# Redesigning a minibinder against 6-carboxy-5,6,7,8-tetrahydropterin synthase

The binder covers a patch of helix, loop and a little strand on Staphylococcus 6-carboxy-5,6,7,8-tetrahydropterin synthase, where a proline and a glycine lie among charged, polar and aromatic side chains. It is a 73-residue minibinder that meets this surface with two helices.

Target sequence: MTKFDYVRPPQHFARHHKTLIVIKHYAFTCDNRVYFSDTRYVDLEQHTYQLEVELWSKTDDQGMAVDFKEIDAVYNHYLAPKLEGQLINDTLPEMNTTVENIAHWIWQQFHAHLPEGVSLNTITLFETPDQGTKLTRNIMAQ

Starting binder: EYVTEGELERAFAKRMALRAIVLKLIAAVDATAGDEKLGARVYAKWQAWNKLYVPARQTFNKAKRIYDRQQRQ

Here is the predicted structure of the unmutated complex.
């Protein structure tokens, strides 16, 4: 029993658009060795990245877009364990772990695991508050 | 500050033992992604072991920097 017991569903569920963009933000902190050459590198310890994900989502008969918990499940199962608290040189594919290559890997994980009716529009990955890379559907279609 | 070769070796061994556990758990999280109950248990286990691994890695990294500085003198 709640104080909402007198509230009733609307007679019609209004629906303005069949598709819209939904947005999720994630942050992860990791250790990362980044190479400038075979012998020159920088070690980033406990470095925090900011990730913004924009997705196309269809709305259902009630006007509801994708449940954000489904997006979080993809992040939490396929991305976070390889990123959070890790030395990402150990956990990501063999590559130079630049912000650009990390962003490409992130795109591939979401692309591979998002539920039907949801697709990536844009990923933005900030390596610092003012520096980052952006991947879009058009860029990745090449 | 000073680090013996033995101290460095023990820090490395601890880091690597925890790394092996954590990497296995990362693979297990992937494998259980489709099972809500089992996946949640495996994820919690990964979190618990990762809380041990992160400080062990930091301890080794600090010890290695000190040891390397000692060798250059």
């Amino acid at each position: 029993m709640t104080k909402f017991d007198y509230v009733r569903p609307p007679q019609h569920f209004a629906r303005h658009h069949k598709t819209l963009i939904v947005i999720k933000h994630y942050a992860f902190t990791c250790d990362n060795r980044v190479y400038f050459s075979d012998t020159r590198y920088v070690d980033l310890e406990q470095h925090t990245y900011q990730l913004e994900v924009e997705l196309w989502s269809k709305t259902d008969d009630q006007g509801m877009a994708v449940d954000f918990k489904e997006i979080d499940a993809v992040y939490n199962h396929y991305l976070a364990p390889k990123l959070e608290g890790q030395l990402i040189n150990d956990t990501l594919p063999e590559m130079n772990t630049t912000v650009e290559n990390i962003a490409h890997w992130i795109w591939q994980q979401f692309h591979a695991h998002l539920p039907e009716g949801v697709s990536l529009n844009t990923i933005t990955l900030f390596e610092t508050p003012d520096q980052g890379t952006k991947l879009t559907r058009n860029i990745m279609a090449q | 500050e000073y680090v013996t070769e033995g101290e460095l070796e023990r820090a490395f061994a601890k880091r690597m033992a925890l790394r092996a556990i954590v990497l296995k758990l990362i693979a297990a999280v992937d494998a259980t992604a489709g099972d809500e109950k089992l996946g949640a248990r495996v994820y919690a286990k990964w979190q618990a072991w990762n809380k041990l691994y992160v400080p062990a890695r930091q301890t080794f990294n600090k010890a290695k920097r000190i040891y390397d500085r000692q060798q250059r003198q």

All structures and binding outcomes here are computed predictions, not experimental observations. Each variant is made from the baseline, the best design so far, and compared with it. Target residues are always marked as such; the rest are the binder's.

## 1. Position 43

Problem: Tyr43, in helix 2, rests against target Asn76 and Pro81. How does a variant with asparagine in place of Tyr43 rank against the baseline?

Solution: Far below it in predicted binding, with no reliable placement on the target. Asparagine is probably too small and polar to replace the ring lying against proline.

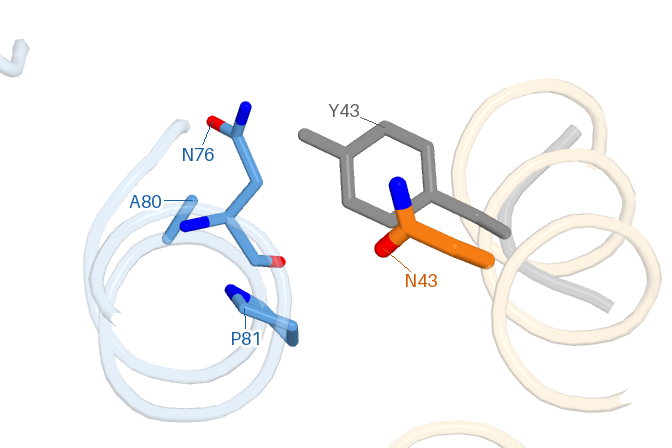
Asparagine in place of Tyr43, with the old side chain gray, the new one orange, and target Asn76, Ala80 and Pro81 blue. Only one of the repeated predictions is pictured each time, with dashes for its possible hydrogen bonds; the text follows the consensus of the predictions, so the two can differ.

## 2. Positions 19 and 53

Problem: Arg19, in helix 1, forms a salt bridge with target Asp90; Tyr53, in helix 2, grazes target Gln86 and Asp90. What should proline in place of Arg19 and histidine in place of Tyr53 do?

Solution: They are expected to diminish binding greatly, and no dependable complex emerges. Proline cannot form the bridge and may distort the helix, though histidine could share the blame.

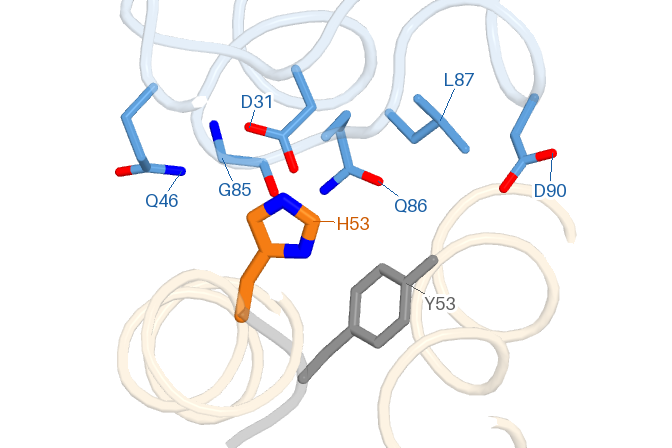
Histidine in place of Tyr53, overlaid on the baseline pose, with target Asp31, Gln46, Gly85, Gln86, Leu87 and Asp90.

## 3. Position 19

Problem: Arg19 lies against target Asp90 and pairs with its charge. With lysine in place of Arg19, does the binder become less sticky?

Solution: Yes, it is predicted to be less sticky. Lysine keeps both the packing and the salt bridge, so the contacts do not explain the loss. Arginine's broader, forked tip may suit the carboxylate better.

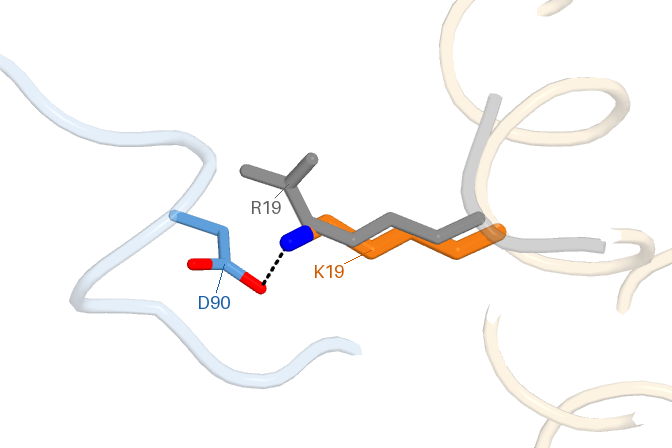
Lysine in place of Arg19, with target Asp90.

## 4. Position 54

Problem: Val54, in helix 2, sits against target Gly85. Which binds more tightly, the baseline or a variant with leucine in place of Val54?

Solution: The baseline, by a wide predicted margin; the variant cannot be placed with confidence. Glycine lets a helix approach closely, probably leaving no room for the longer leucine.

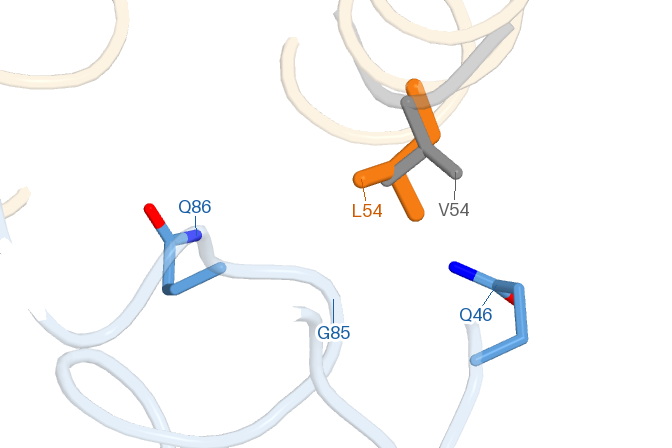
Leucine in place of Val54, overlaid on the baseline pose, with target Gln46, Gly85 and Gln86.

## 5. Position 19

Problem: Arg19 offers a positive charge to target Asp90. Where does a variant with leucine in place of Arg19 rank?

Solution: Below the baseline in computed binding. Leucine still touches target Asp90, Arg15 takes over the salt bridge, and Leu23 settles against target Thr91. However, Tyr43 loses its packing with target Asn76, as does Val54 with target Gly85, suggesting that the substitute bridge comes with a poorer fit elsewhere.

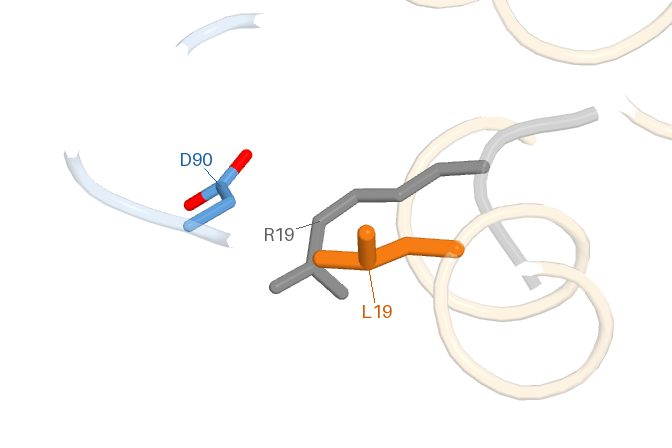
Leucine in place of Arg19, with target Asp90.

## 6. Position 23

Problem: Leu23, in helix 1, just brushes target Thr91. What is the expected effect of aspartate in place of Leu23?

Solution: Binding is expected to weaken. Aspartate finds no lasting partner, and Arg19 trades its bridge to target Asp90 for a hydrogen bond to target Gln86. Tyr43 gains a hydrogen bond to target Asn76 and Trp46 meets target Glu84, apparently without compensating. The added negative charge may divert Arg19.

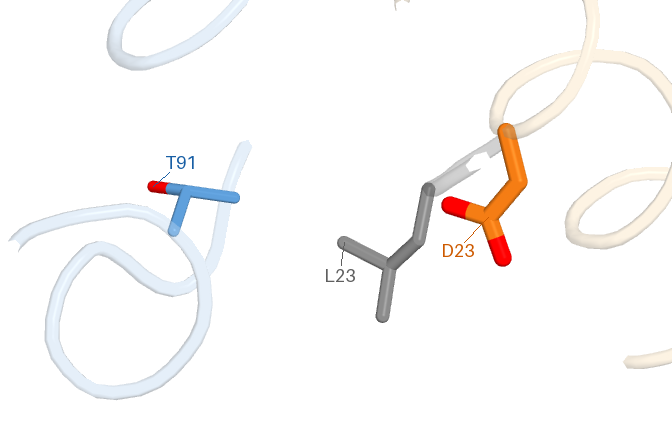
Aspartate in place of Leu23, with target Thr91.

## 7. Position 22

Problem: Val22, in helix 1, lightly touches target Gln86. Does leucine in place of Val22 make the binder less sticky?

Solution: Yes, much less sticky by prediction, with no trustworthy bound arrangement. Valine's faint contact does not explain so large a loss; perhaps leucine crowds its neighbours.

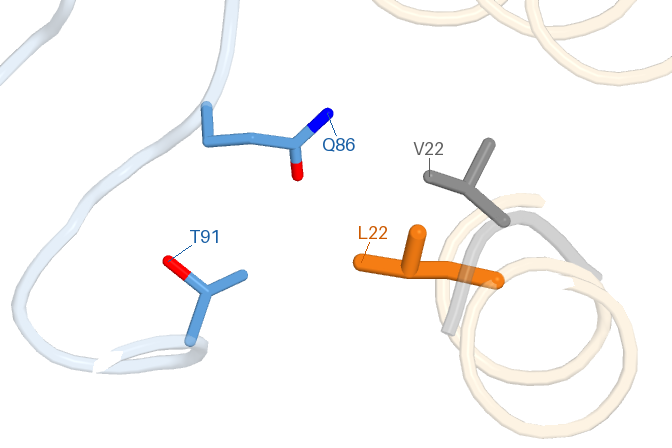
Leucine in place of Val22, overlaid on the baseline pose, with target Gln86 and Thr91.

## 8. Positions 15 and 47

Problem: Arg15, in helix 1, grazes target Leu87, while Gln47, in helix 2, has no regular target partner. With tyrosine in place of Arg15 and lysine in place of Gln47, does the variant or the baseline bind more tightly?

Solution: The variant, by a large predicted margin, and both changes enter the baseline. Tyr15 only grazes the same leucine and Lys47 has no steady target contact, although the Val29 backbone gains a hydrogen bond to target His77. These contacts hardly explain the gain, and neither change can be credited alone.

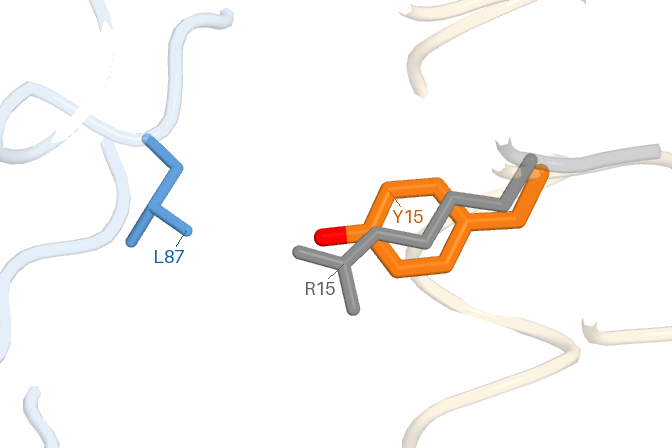
Tyrosine in place of Arg15, with target Leu87.

## 9. Positions 53 and 65

Problem: In helix 2, Tyr53 skims target Gly85, Gln86 and Asp90, and Arg65 forms a salt bridge with target Glu45. How does a variant rank with isoleucine in place of Tyr53 and leucine in place of Arg65?

Solution: Below the baseline in modelled binding. Ile53 skims only target Gly85, Leu65 disengages, and Gln58 loses a hydrogen bond to target Gln46. The missing charge pair is a plausible cause, but it is not tested alone.

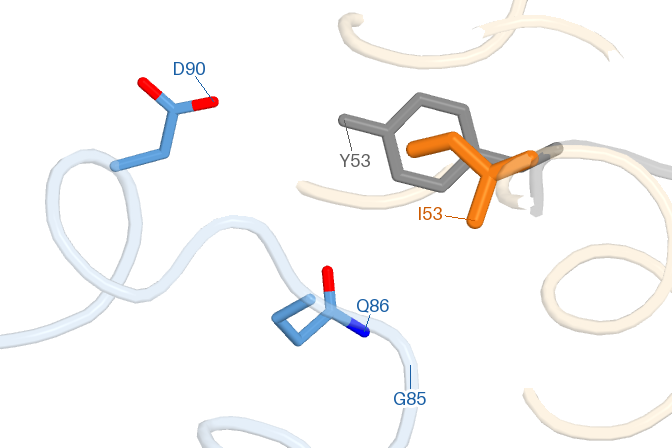
Isoleucine in place of Tyr53, with target Gly85, Gln86 and Asp90.

## 10. Position 30

Problem: Asp30, in helix 1, makes a salt bridge with target Lys82. What effect should glutamate in place of Asp30 have?

Solution: It is expected to enhance binding, and it joins the baseline. Glu30 keeps the bridge and also lies against target Tyr78. Val29 gains packing with target Pro81 while losing its backbone bond to target His77, and Trp46 meets target Ala80. One extra carbon probably gives the same charge a more useful reach.

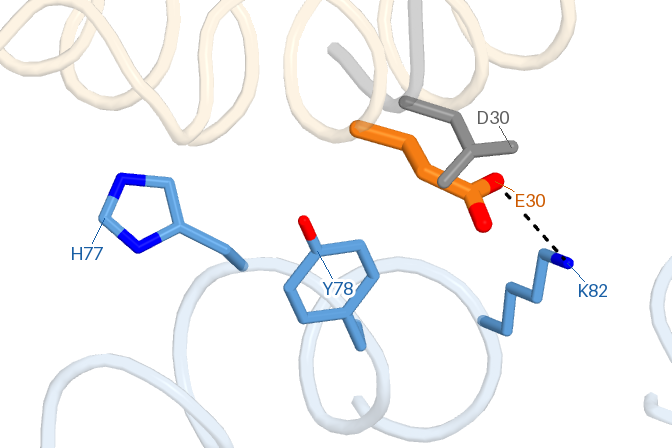
Glutamate in place of Asp30, with target His77, Tyr78 and Lys82.

## 11. Position 58

Problem: Gln58, in helix 2, hydrogen-bonds to target Gln46. Is the binder less sticky with alanine in place of Gln58?

Solution: No, it is predicted to be about equally sticky, and the baseline stays. The bond disappears but seems worth little, perhaps because water serves both glutamines just as well.

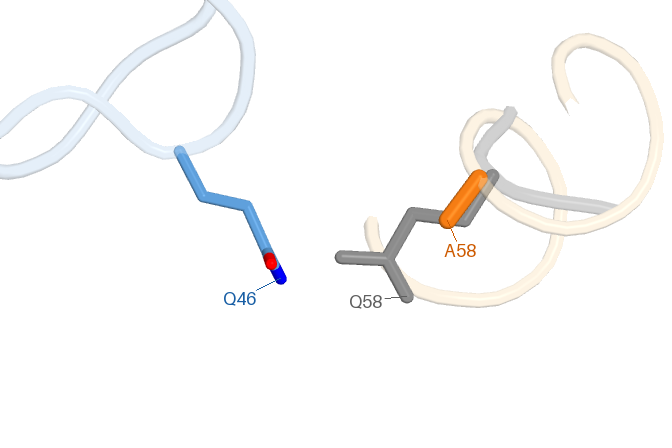
Alanine in place of Gln58, with target Gln46.

## 12. Position 61

Problem: Asn61, in helix 2, brushes target Asp31 and Glu45. Which holds more tightly, the baseline or a variant with glutamine in place of Asn61?

Solution: Neither; the predictions look equivalent, so Asn61 stays. Gln61 brushes only target Glu45, and Arg57 loses its packing against target Asp31. Exchanging similar amides at a marginal contact probably matters little.

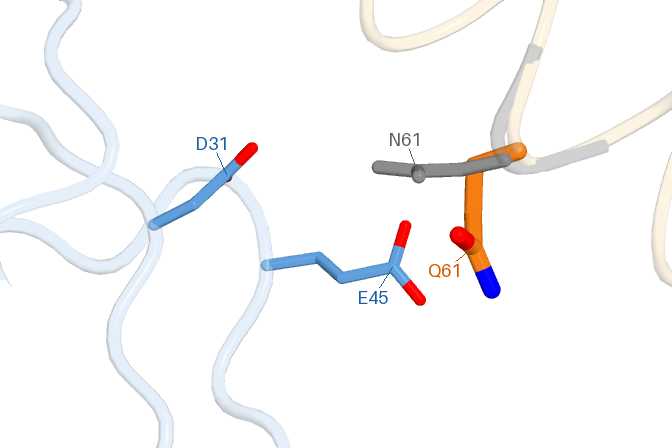
Glutamine in place of Asn61, with target Asp31 and Glu45.

## 13. Positions 27 and 48

Problem: Neither Ala27, in helix 1, nor Ala48, in helix 2, consistently touches the target. Where does a variant rank with valine in place of Ala27 and serine in place of Ala48?

Solution: About level with the baseline in predicted binding, and neither change is kept. Both new side chains also stay off the target, which likely explains the tolerance.

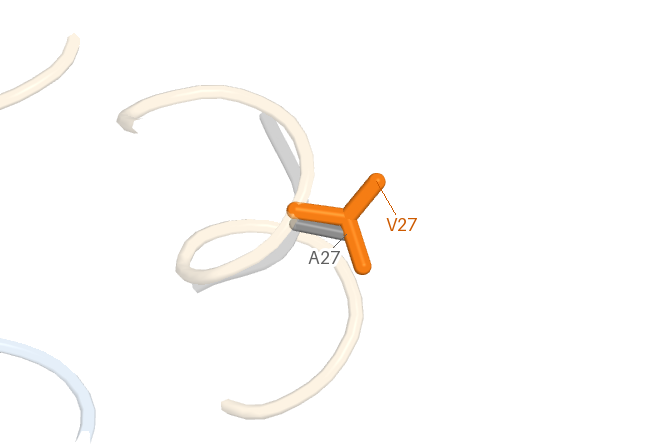
Valine in place of Ala27, with no target residue near enough to draw.

## 14. Positions 36 and 38

Problem: Glu36 and Leu38, early in helix 2, lack lasting target contacts. What should aspartate in place of Glu36 and glutamate in place of Leu38 do?

Solution: They are expected to have essentially no effect on binding, so the baseline stands. Neither engages the target, and the added charge is presumably too distant to matter.

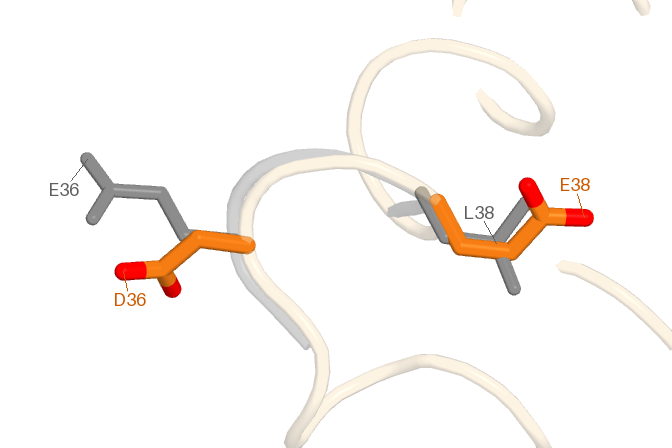
Aspartate in place of Glu36 and glutamate in place of Leu38, with no target residue near enough to draw.

## 15. Positions 29 and 50

Problem: Val29, in helix 1, nestles against target His77 and Pro81. Asn50, in helix 2, hydrogen-bonds to target Gln86 and the backbone of target Glu84. Do threonine in place of Val29 and histidine in place of Asn50 make the binder less sticky?

Solution: Yes, far less sticky as modelled, with no convincing docked position. Threonine brings a hydroxyl into a nonpolar contact, and histidine may not fit asparagine's bonding geometry. Either or both could be responsible.

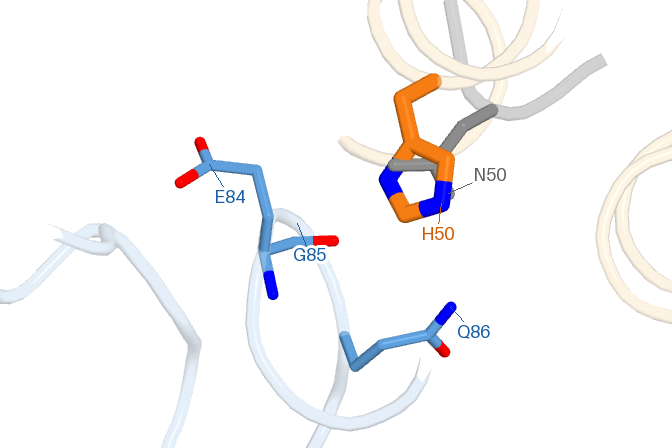
Histidine in place of Asn50, with target Glu84, Gly85 and Gln86.

## 16. Positions 33 and 57

Problem: Ala33, in the loop, touches target His77 and Tyr78. Arg57, in helix 2, lies against target Asp31 and Gln86, forms a salt bridge with that aspartate, and hydrogen-bonds to the backbone of target Gly85. With aspartate in place of Ala33 and valine in place of Arg57, which binds more tightly, variant or baseline?

Solution: The baseline, by a large computed margin. Val57 only grazes target Asp31, Gln46 and Gly85. Asp33 touches and hydrogen-bonds to target Tyr78, and Val29 and Tyr43 gain contacts, but Val29 and Glu30 also lose packing. Losing the arginine's network probably dominates, though the changes are not separated.

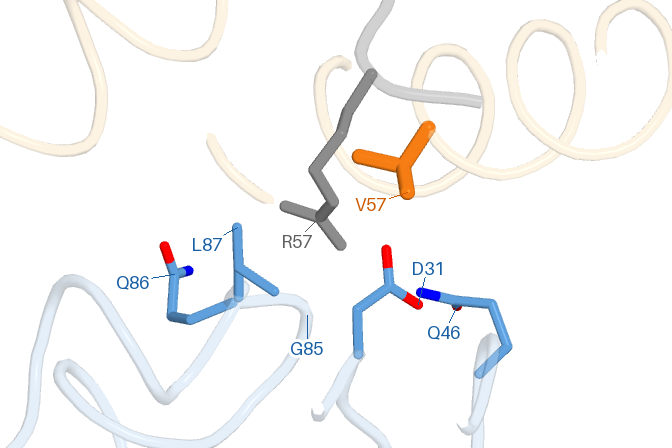
Valine in place of Arg57, with target Asp31, Gln46, Gly85, Gln86 and Leu87.

## What this target wants

The best design is variant 10, predicted to bind far better than the start. It carries tyrosine in place of Arg15, glutamate in place of Asp30 and lysine in place of Gln47.

Final binder: EYVTEGELERAFAKYMALRAIVLKLIAAVEATAGDEKLGARVYAKWKAWNKLYVPARQTFNKAKRIYDRQQRQ

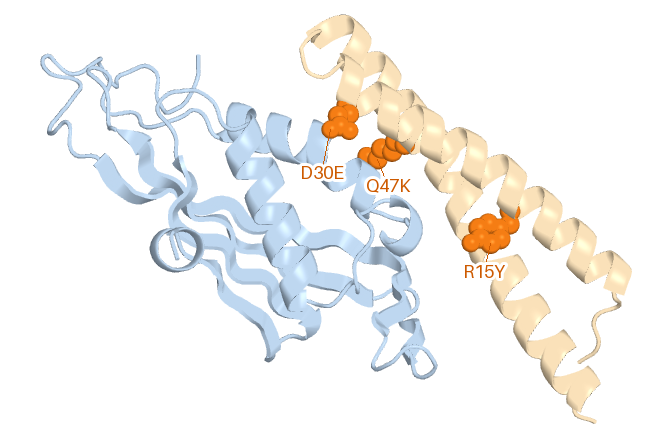
The final complex, with the target pale blue, the binder pale orange, and side chains that differ from the start as orange spheres.

The predictions favor nonpolar and aromatic cover for the helix around target Pro81, supplied by Ile26, Val29, Ala33, Tyr43 and Trp46. Along the adjoining target loop, they favor compact valines at binder positions 22 and 54, and probably the hydrogen bonds of Asn50.

They also favor long, complementary charged side chains: Arg19 for target Asp90 and Glu30 for target Lys82. Paired changes suggest the same of Arg57 for target Asp31 and Arg65 for target Glu45. Tyr15 and Lys47 are favored together, for unclear reasons.

Binder positions 27, 36, 38, 48, 58 and 61 tolerate the changes tried. The predictions argue against enlarging Val22 or Val54, trading the Tyr43 ring for a small polar group, putting an acid at position 23, or replacing the bridging arginines, even with lysine at position 19.